# Editing a nanobody against a cyclophilin-like protein

Our target was a cyclophilin-like domain-containing protein from Limosilactobacillus fermentum.

Target sequence: MKLEFNGHQYQVSLTDNATVKDIVANLPLKLTLKRYDDHEFPGELPFTPQKSEGTSTIKTGHLYYWDGWNSFVLNYKDMNIALYKVIELGVVDQPDELTRVLTEGSDTIPVTLTN

Starting nanobody, numbered sequentially along the chain: EVQLLESGGGLVQAGDSLRLSCAASGRGFRPYAMGWFRQAPGKEREFVAAITWYKGTTYYADSVKGRFTISRDNAKNTVYLQMNSLKPEDTAIYYCAANVDSDADDFEDEDEYHYWGQGTQVTVSS

Computed backbone of the complex, before any changes:
Amino acid sequence: MKLEFNGHQYQVSLTDNATVKDIVANLPLKLTLKRYDDHEFPGELPFTPQKSEGTSTIKTGHLYYWDGWNSFVLNYKDMNIALYKVIELGVVDQPDELTRVLTEGSDTIPVTLTN
Amino acid sequence: EVQLLESGGGLVQAGDSLRLSCAASGRGFRPYAMGWFRQAPGKEREFVAAITWYKGTTYYADSVKGRFTISRDNAKNTVYLQMNSLKPEDTAIYYCAANVDSDADDFEDEDEYHYWGQGTQVTVSS
């Protein structure tokens, strides 16, 4: 999967789960993501994917789904989110570069996800 | 370090209206639902209203249906309770609460809520 926004492109190594399968079946996607809590960019999906087993440990440059807000999430800081379970979708090929771009960039980003 | 802060309580007369607000602060806060509970002197705390964050689905105790309206502002992490046609039996401490578990299905159960405010007093004189 390819992630693209504001002239930046990233290859995504996808996790093997039912949630990812449903997201890939709905590509291409155009999403509006908005910075939240200074560690992530969530944006609502236009469909509801199947749930998979979740994790409370989130990693820099990994992509997640949270069913509570039906959201696709770009994460740019390592955190333990204790009471929350999110579903891993994959990891970008340049996590440190993505972190720099997200940290220094706008609070709202239009993203495109493609095969 | 998530904190919920209620405001808007006070002393009013029967038939008056009040609007309560509850603002959430702190990092790592992702509400699935927020709600209001109340406790009158000598009584157990009871459910008043709840709203889901994503879809905005509302739930009300039978005693307040048609008089109270819960709403939210997702951008401000704030929930509101508009209380119309107030009665002396609405006199209580009103507590804001937040549920962060997306598997929750009983928003009237106070044990489903993970964060609580300190409460705001509402007194309705006859």

Nothing here was measured; all structures and binding effects were computational predictions.

1. We began with G26A/R27V/R30G in the binder's CDR1 loop. G26 grazed target D37, and R27 formed a salt bridge with it. R30 paired with target E40 and lay against W66, W69 and Y84. The edits were predicted to be highly beneficial for binding, and this mutant became the parent sequence, the base for further edits. Binder V27 made backbone hydrogen bonds to target Y36 and Y84, and binder F29 gained contact with target E40, I58 and W66, though the loop lost some earlier hydrogen bonds. Removing the long arginine at 30 probably made room for F29, but no edit was tested alone.

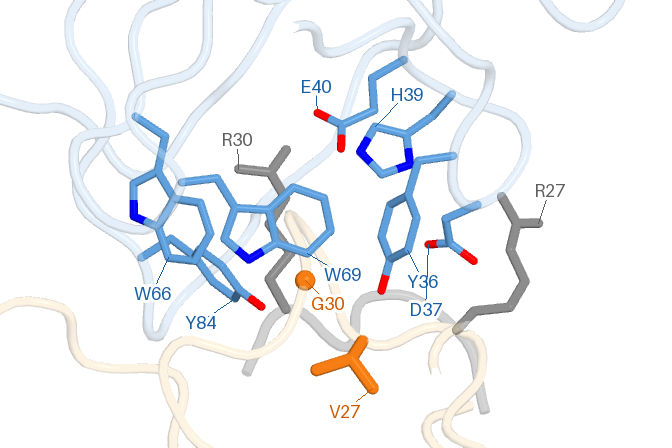
R30G and R27V, with old side chains gray and new ones orange, beside target Y36, D37, E40, W66 and Y84 in blue. Here and below, any dashes link polar atoms that lie close in one sampled model; the text goes by what most predictions agree on, which may be fewer bonds.

2. Next came W53Y/Y54V/H114M. Binder W53 and Y54 leaned on target W69, Y54 also hydrogen-bonded to target E44, and binder H114 touched target L83. With these edits, the binder likely ranked far below the parent sequence, which we kept. It could not be placed reliably; one plausible cost was valine's inability to reproduce the bond to E44.

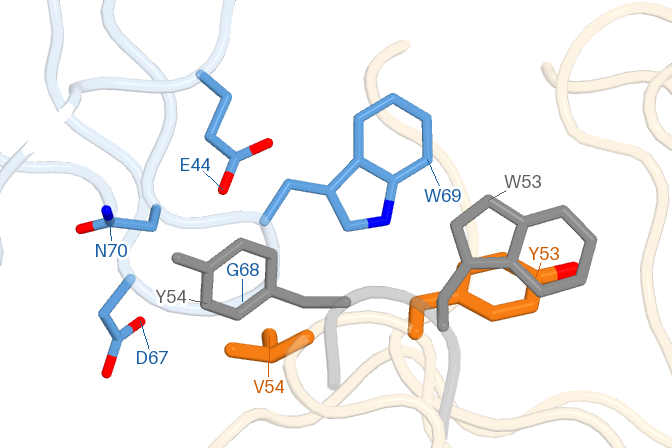
Y54V and W53Y, laid onto the earlier pose, near target E44, W69 and N70.

3. G28A/F29P/Y32R returned us to CDR1. Binder F29 sat among target E40, I58, W66, V73, I81, Y84 and V86, a largely hydrophobic pocket. G28 skimmed the target nearby, and Y32 touched target G68. Recognition was predicted to deteriorate sharply, and the edits were dropped. No dependable complex emerged. Proline may have both emptied the pocket and distorted the loop.

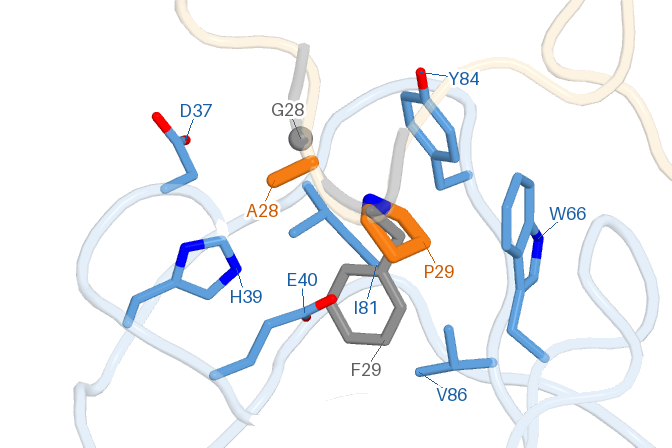
F29P and G28A with target E40, W66, I81 and Y84.

4. In T52I/Y54H/N99L, only Y54 had steady contacts to begin with, at target E44, W69 and N70. The edits were likely beneficial for binding and entered the parent sequence. H54 kept those contacts, including the hydrogen bond to E44, as suits a polar ring. I52 and L99 found no steady partners, while binder G28 and F29 picked up target H39. The benefit may have been indirect, and we could not assign it to one edit.

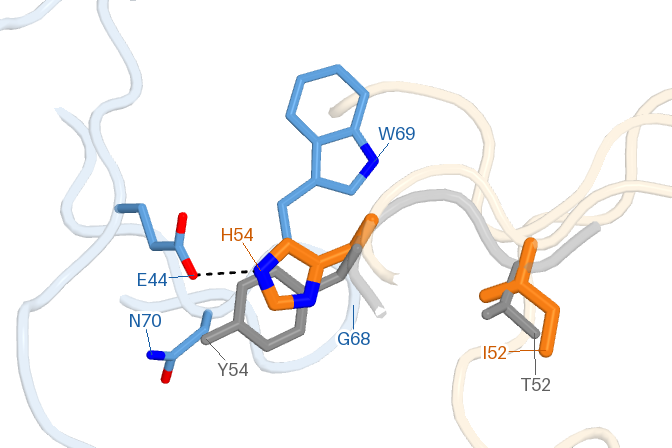
Y54H and T52I with target E44, W69 and N70.

5. Y32R came alone, replacing a ring that rested on target W66 and G68. The mutant ranked far below the parent sequence in predicted binding and was set aside. Arginine kept G68 but lost W66, and binder V27 lost its bond to target Y84. New hydrogen bonds to target Y36 apparently did not compensate, suggesting that a ring suited this spot better than a flexible, charged chain.

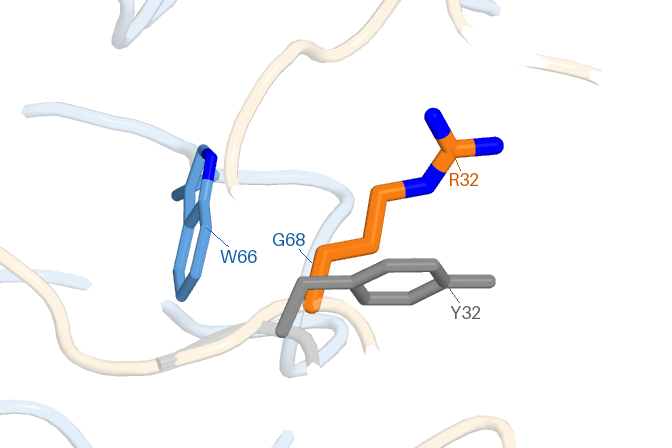
Y32R beside target W66 and G68.

6. P31I changed a proline that lay against target W69 and hydrogen-bonded to it through the backbone. Recognition was expected to improve, and the edit was carried forward. I31 retained only the backbone bond, while binder S102 gained contact with target W66. Perhaps releasing proline's constraint let the loops settle better; the isoleucine's own contacts did not explain the gain.

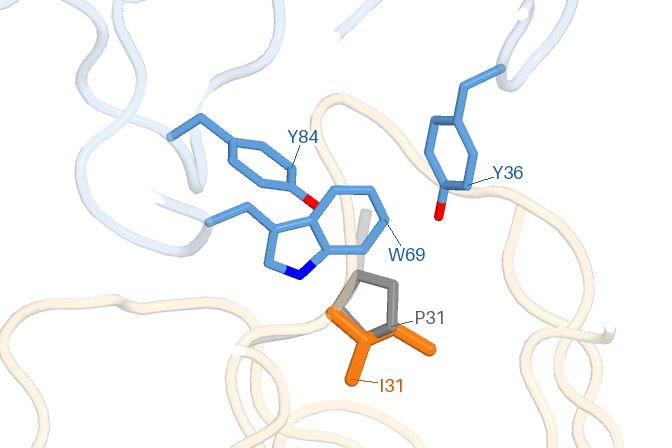
P31I with target Y36, W69 and Y84.

7. Then came F29R/D101E/S102D. Binder F29 filled the pocket, D101 brushed target L83, and S102 touched target W66 and hydrogen-bonded to D67. The edits were likely very detrimental to binding, so the parent sequence stood. Without a trustworthy structure, we could only suspect the cost of burying arginine and of bringing another acid near target D67.

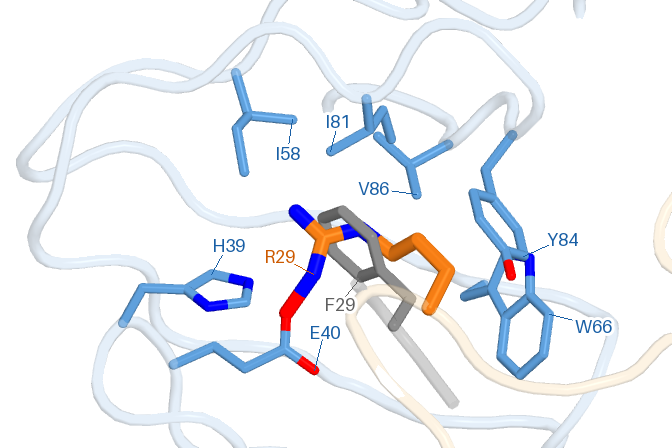
F29R among target E40, I58, W66, I81 and Y84.

8. In A26M/V100Y/H114M, the old alanine touched target Y36 and D37, the valine target L83 and Y84, and the histidine target L83. This mutant likely ranked below the parent sequence as a binder and was not kept. M26 held only target Y36, Y100 only target Y84, and M114 scarcely reached L83. Looser packing around that leucine plausibly contributed.

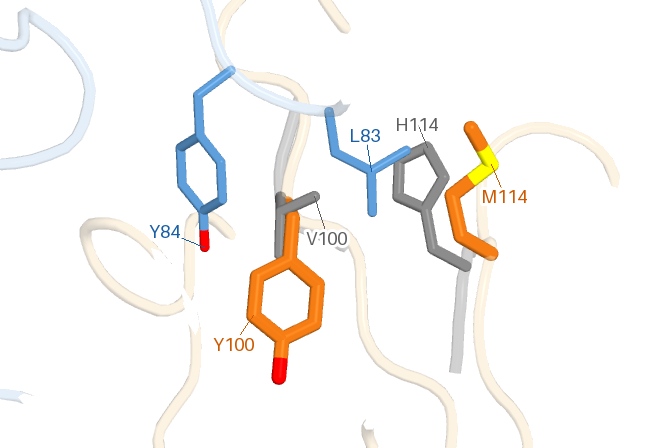
V100Y and H114M beside target L83 and Y84.

9. F29H/W53I/S102K altered the binder's pocket-filling ring, its tryptophan against target W69 and its serine bonded to target D67. Recognition was predicted to fall steeply, and we kept the parent sequence. The binding geometry was uncertain. Histidine may have been too polar for the pocket, although the other edits could also have been responsible.

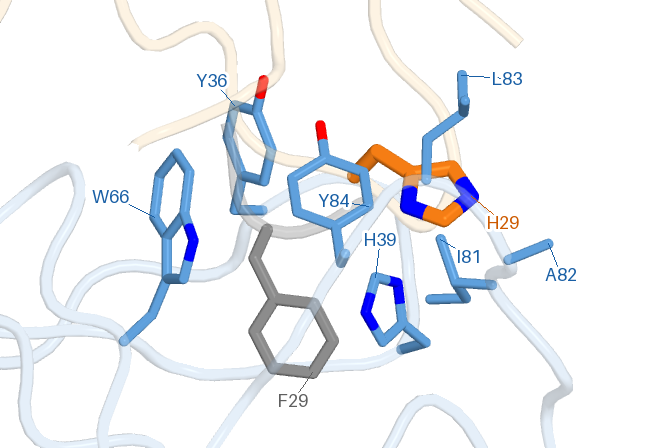
F29H, laid onto the earlier pose, near target W66, I81 and Y84.

10. A26G/G30R/H54S followed. Binder A26 touched target Y36 and D37, G30's backbone bonded to target Y84, and H54 bonded to target E44. The combination was predicted to harm binding greatly and was discarded. No convincing placement was found. Arginine probably competed with binder F29 for space again, and serine may have been too short to reach E44.

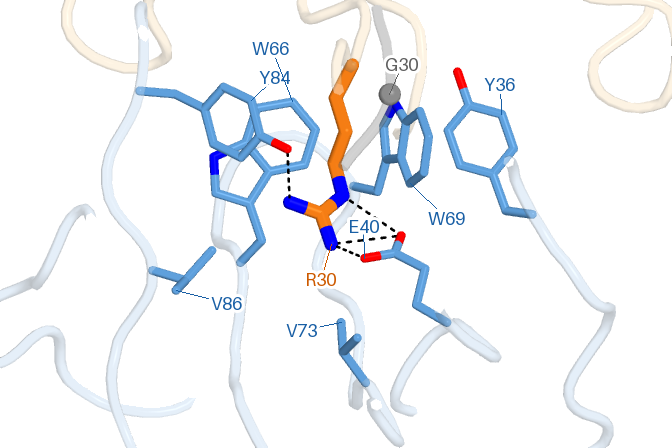
G30R with target E40, W66, W69 and Y84.

11. Before A26G/V27R/D111S, binder A26 rested on target Y36 and D37, V27's backbone bonded to target Y36 and Y84, and D111 had no steady partner. The mutant likely ranked far below the parent sequence, which stayed. G26 only grazed target D37, while R27 engaged target D37 and M79 and lost the valine's backbone bonds. That suggested the residues at 26 and 27 helped seat the loop, even with glycine still at 30.

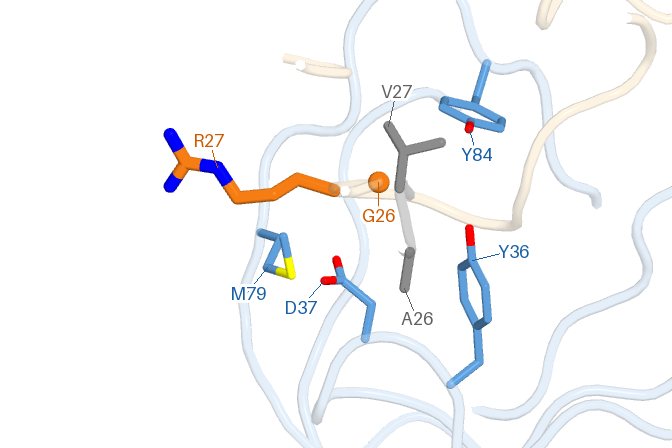
V27R and A26G with target Y36, D37, M79 and Y84.

12. A26G/G28T/G30R replaced the alanine against target Y36 and D37, along with two glycines that made backbone bonds: G28 to target D37 and H39, and G30 to target Y84. Recognition was expected to deteriorate greatly, and nothing was carried forward. The contacts could not be resolved, but adding side chains may have crowded this closely fitted loop.

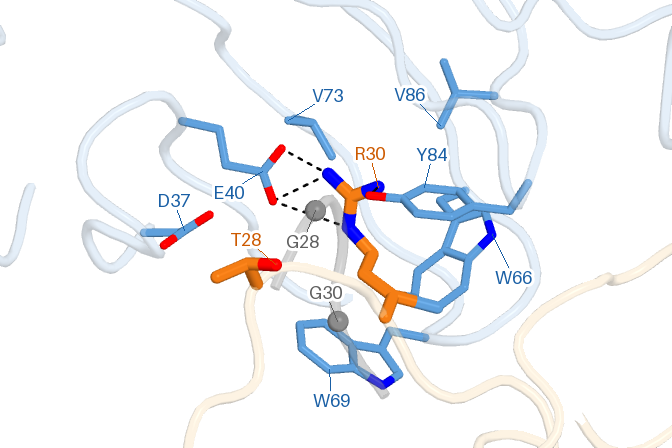
G30R and G28T near target D37, E40, W66 and Y84.

13. In A26M/F29I/Y115M, the old residues touched target Y36 and D37, the pocket, and target L83, respectively. The edits were likely very damaging to binding, leaving the parent sequence in place. I29 still reached target W66, I81, Y84 and V86, but missed E40, I58 and V73. M26 lost target Y36, and M115 hardly met L83. Isoleucine seemed too small for the pocket despite being hydrophobic, though its effect was not isolated.

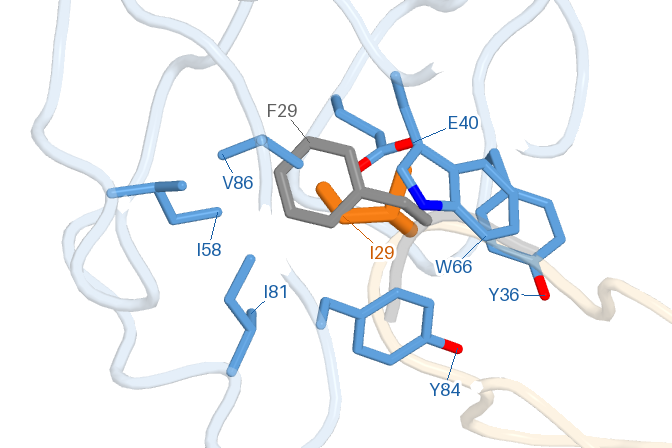
F29I among target E40, I58, W66, I81, Y84 and V86.

14. G28Q/Y32I/Y115H changed the glycine bonded to target D37 and H39, the tyrosine on target W66 and G68, and the tyrosine on target L83. Predicted binding ranked far below that of the parent sequence, and the mutant was dropped. Its position remained unclear; crowding at 28 and loss of the ring at 32 were both plausible causes.

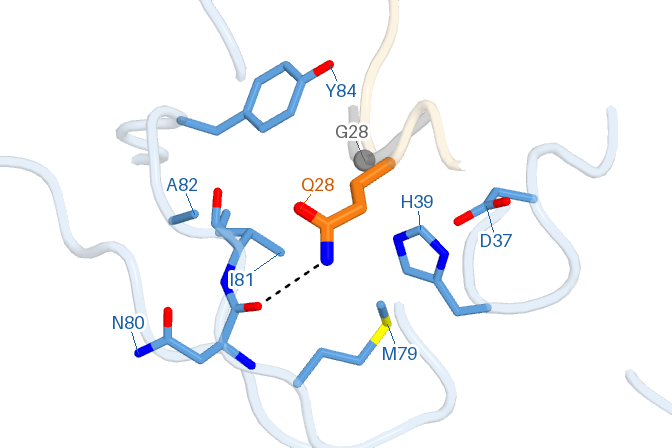
G28Q near target D37, H39, I81 and Y84.

15. F29V/G30M/V100I edited the binder's ring in the pocket, its glycine bonded to target Y84, and its valine against target L83 and Y84. Recognition was predicted to worsen greatly, so the parent sequence remained. No reliable arrangement emerged, but valine at 29 probably underfilled the pocket while methionine added bulk beside it.

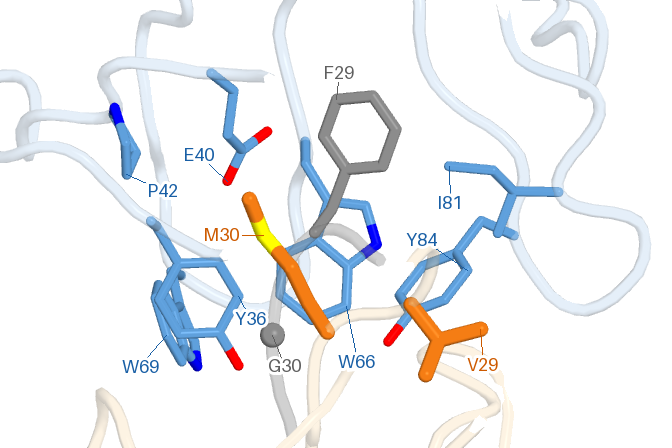
F29V and G30M, laid onto the earlier pose, near target E40, W66, W69 and Y84.

16. In V27H/G30Y/V100L, each old residue contacted target Y84, with V27 also bonding to target Y36 and V100 touching target L83. The edits were likely strongly detrimental to binding and were not adopted. The complex could not be modelled with confidence. Larger side chains may have kept the binder's backbone away from Y84.

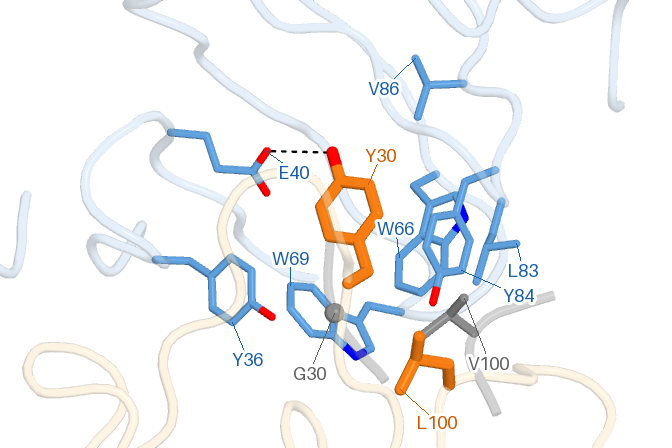
G30Y and V100L with target Y36, W69, L83 and Y84.

The best design overall was therefore mutant 6, carrying G26A/R27V/R30G/P31I/T52I/Y54H/N99L. Its predicted binding ranked far above the start, with moderate confidence in the modelled interface.

Final sequence: EVQLLESGGGLVQAGDSLRLSCAASAVGFGIYAMGWFRQAPGKEREFVAAIIWHKGTTYYADSVKGRFTISRDNAKNTVYLQMNSLKPEDTAIYYCAALVDSDADDFEDEDEYHYWGQGTQVTVSS

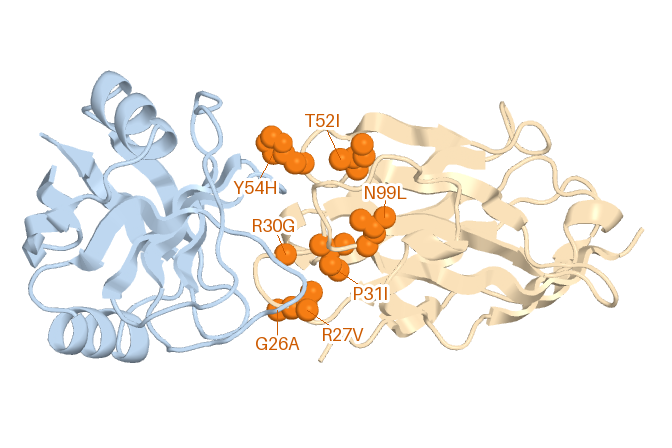
The whole final complex, with the target pale blue, the binder pale orange and side chains that differ from the start as orange spheres.

So what did this target want? The predictions favored an interface centred on CDR1, with phenylalanine at binder position 29 filling the pocket lined by target I58, W66, V73, I81, Y84 and V86. Around it they favored alanine at 26, valine at 27, glycines at 28 and 30, and isoleucine over proline at 31, a loop whose backbone bonded to target Y36, D37, H39, W69 and Y84. Tyrosine at 32 added a ring against target W66.

Outside that loop, the favored binder kept tryptophan at 53 against target W69, a hydrogen-bonding ring at 54 for target E44, and a small polar serine at 102 for target D67. Binder D103 paired with target K51, while binder V100, H114 and Y115 surrounded target L83.

The predictions argued against a smaller or more polar residue at 29, added bulk at 28 or 30, arginine at 27 or 32, and loosened packing around target L83. Only positions 31 and 32 were edited alone, so the other preferences remained inferences from combined edits and modelled contacts.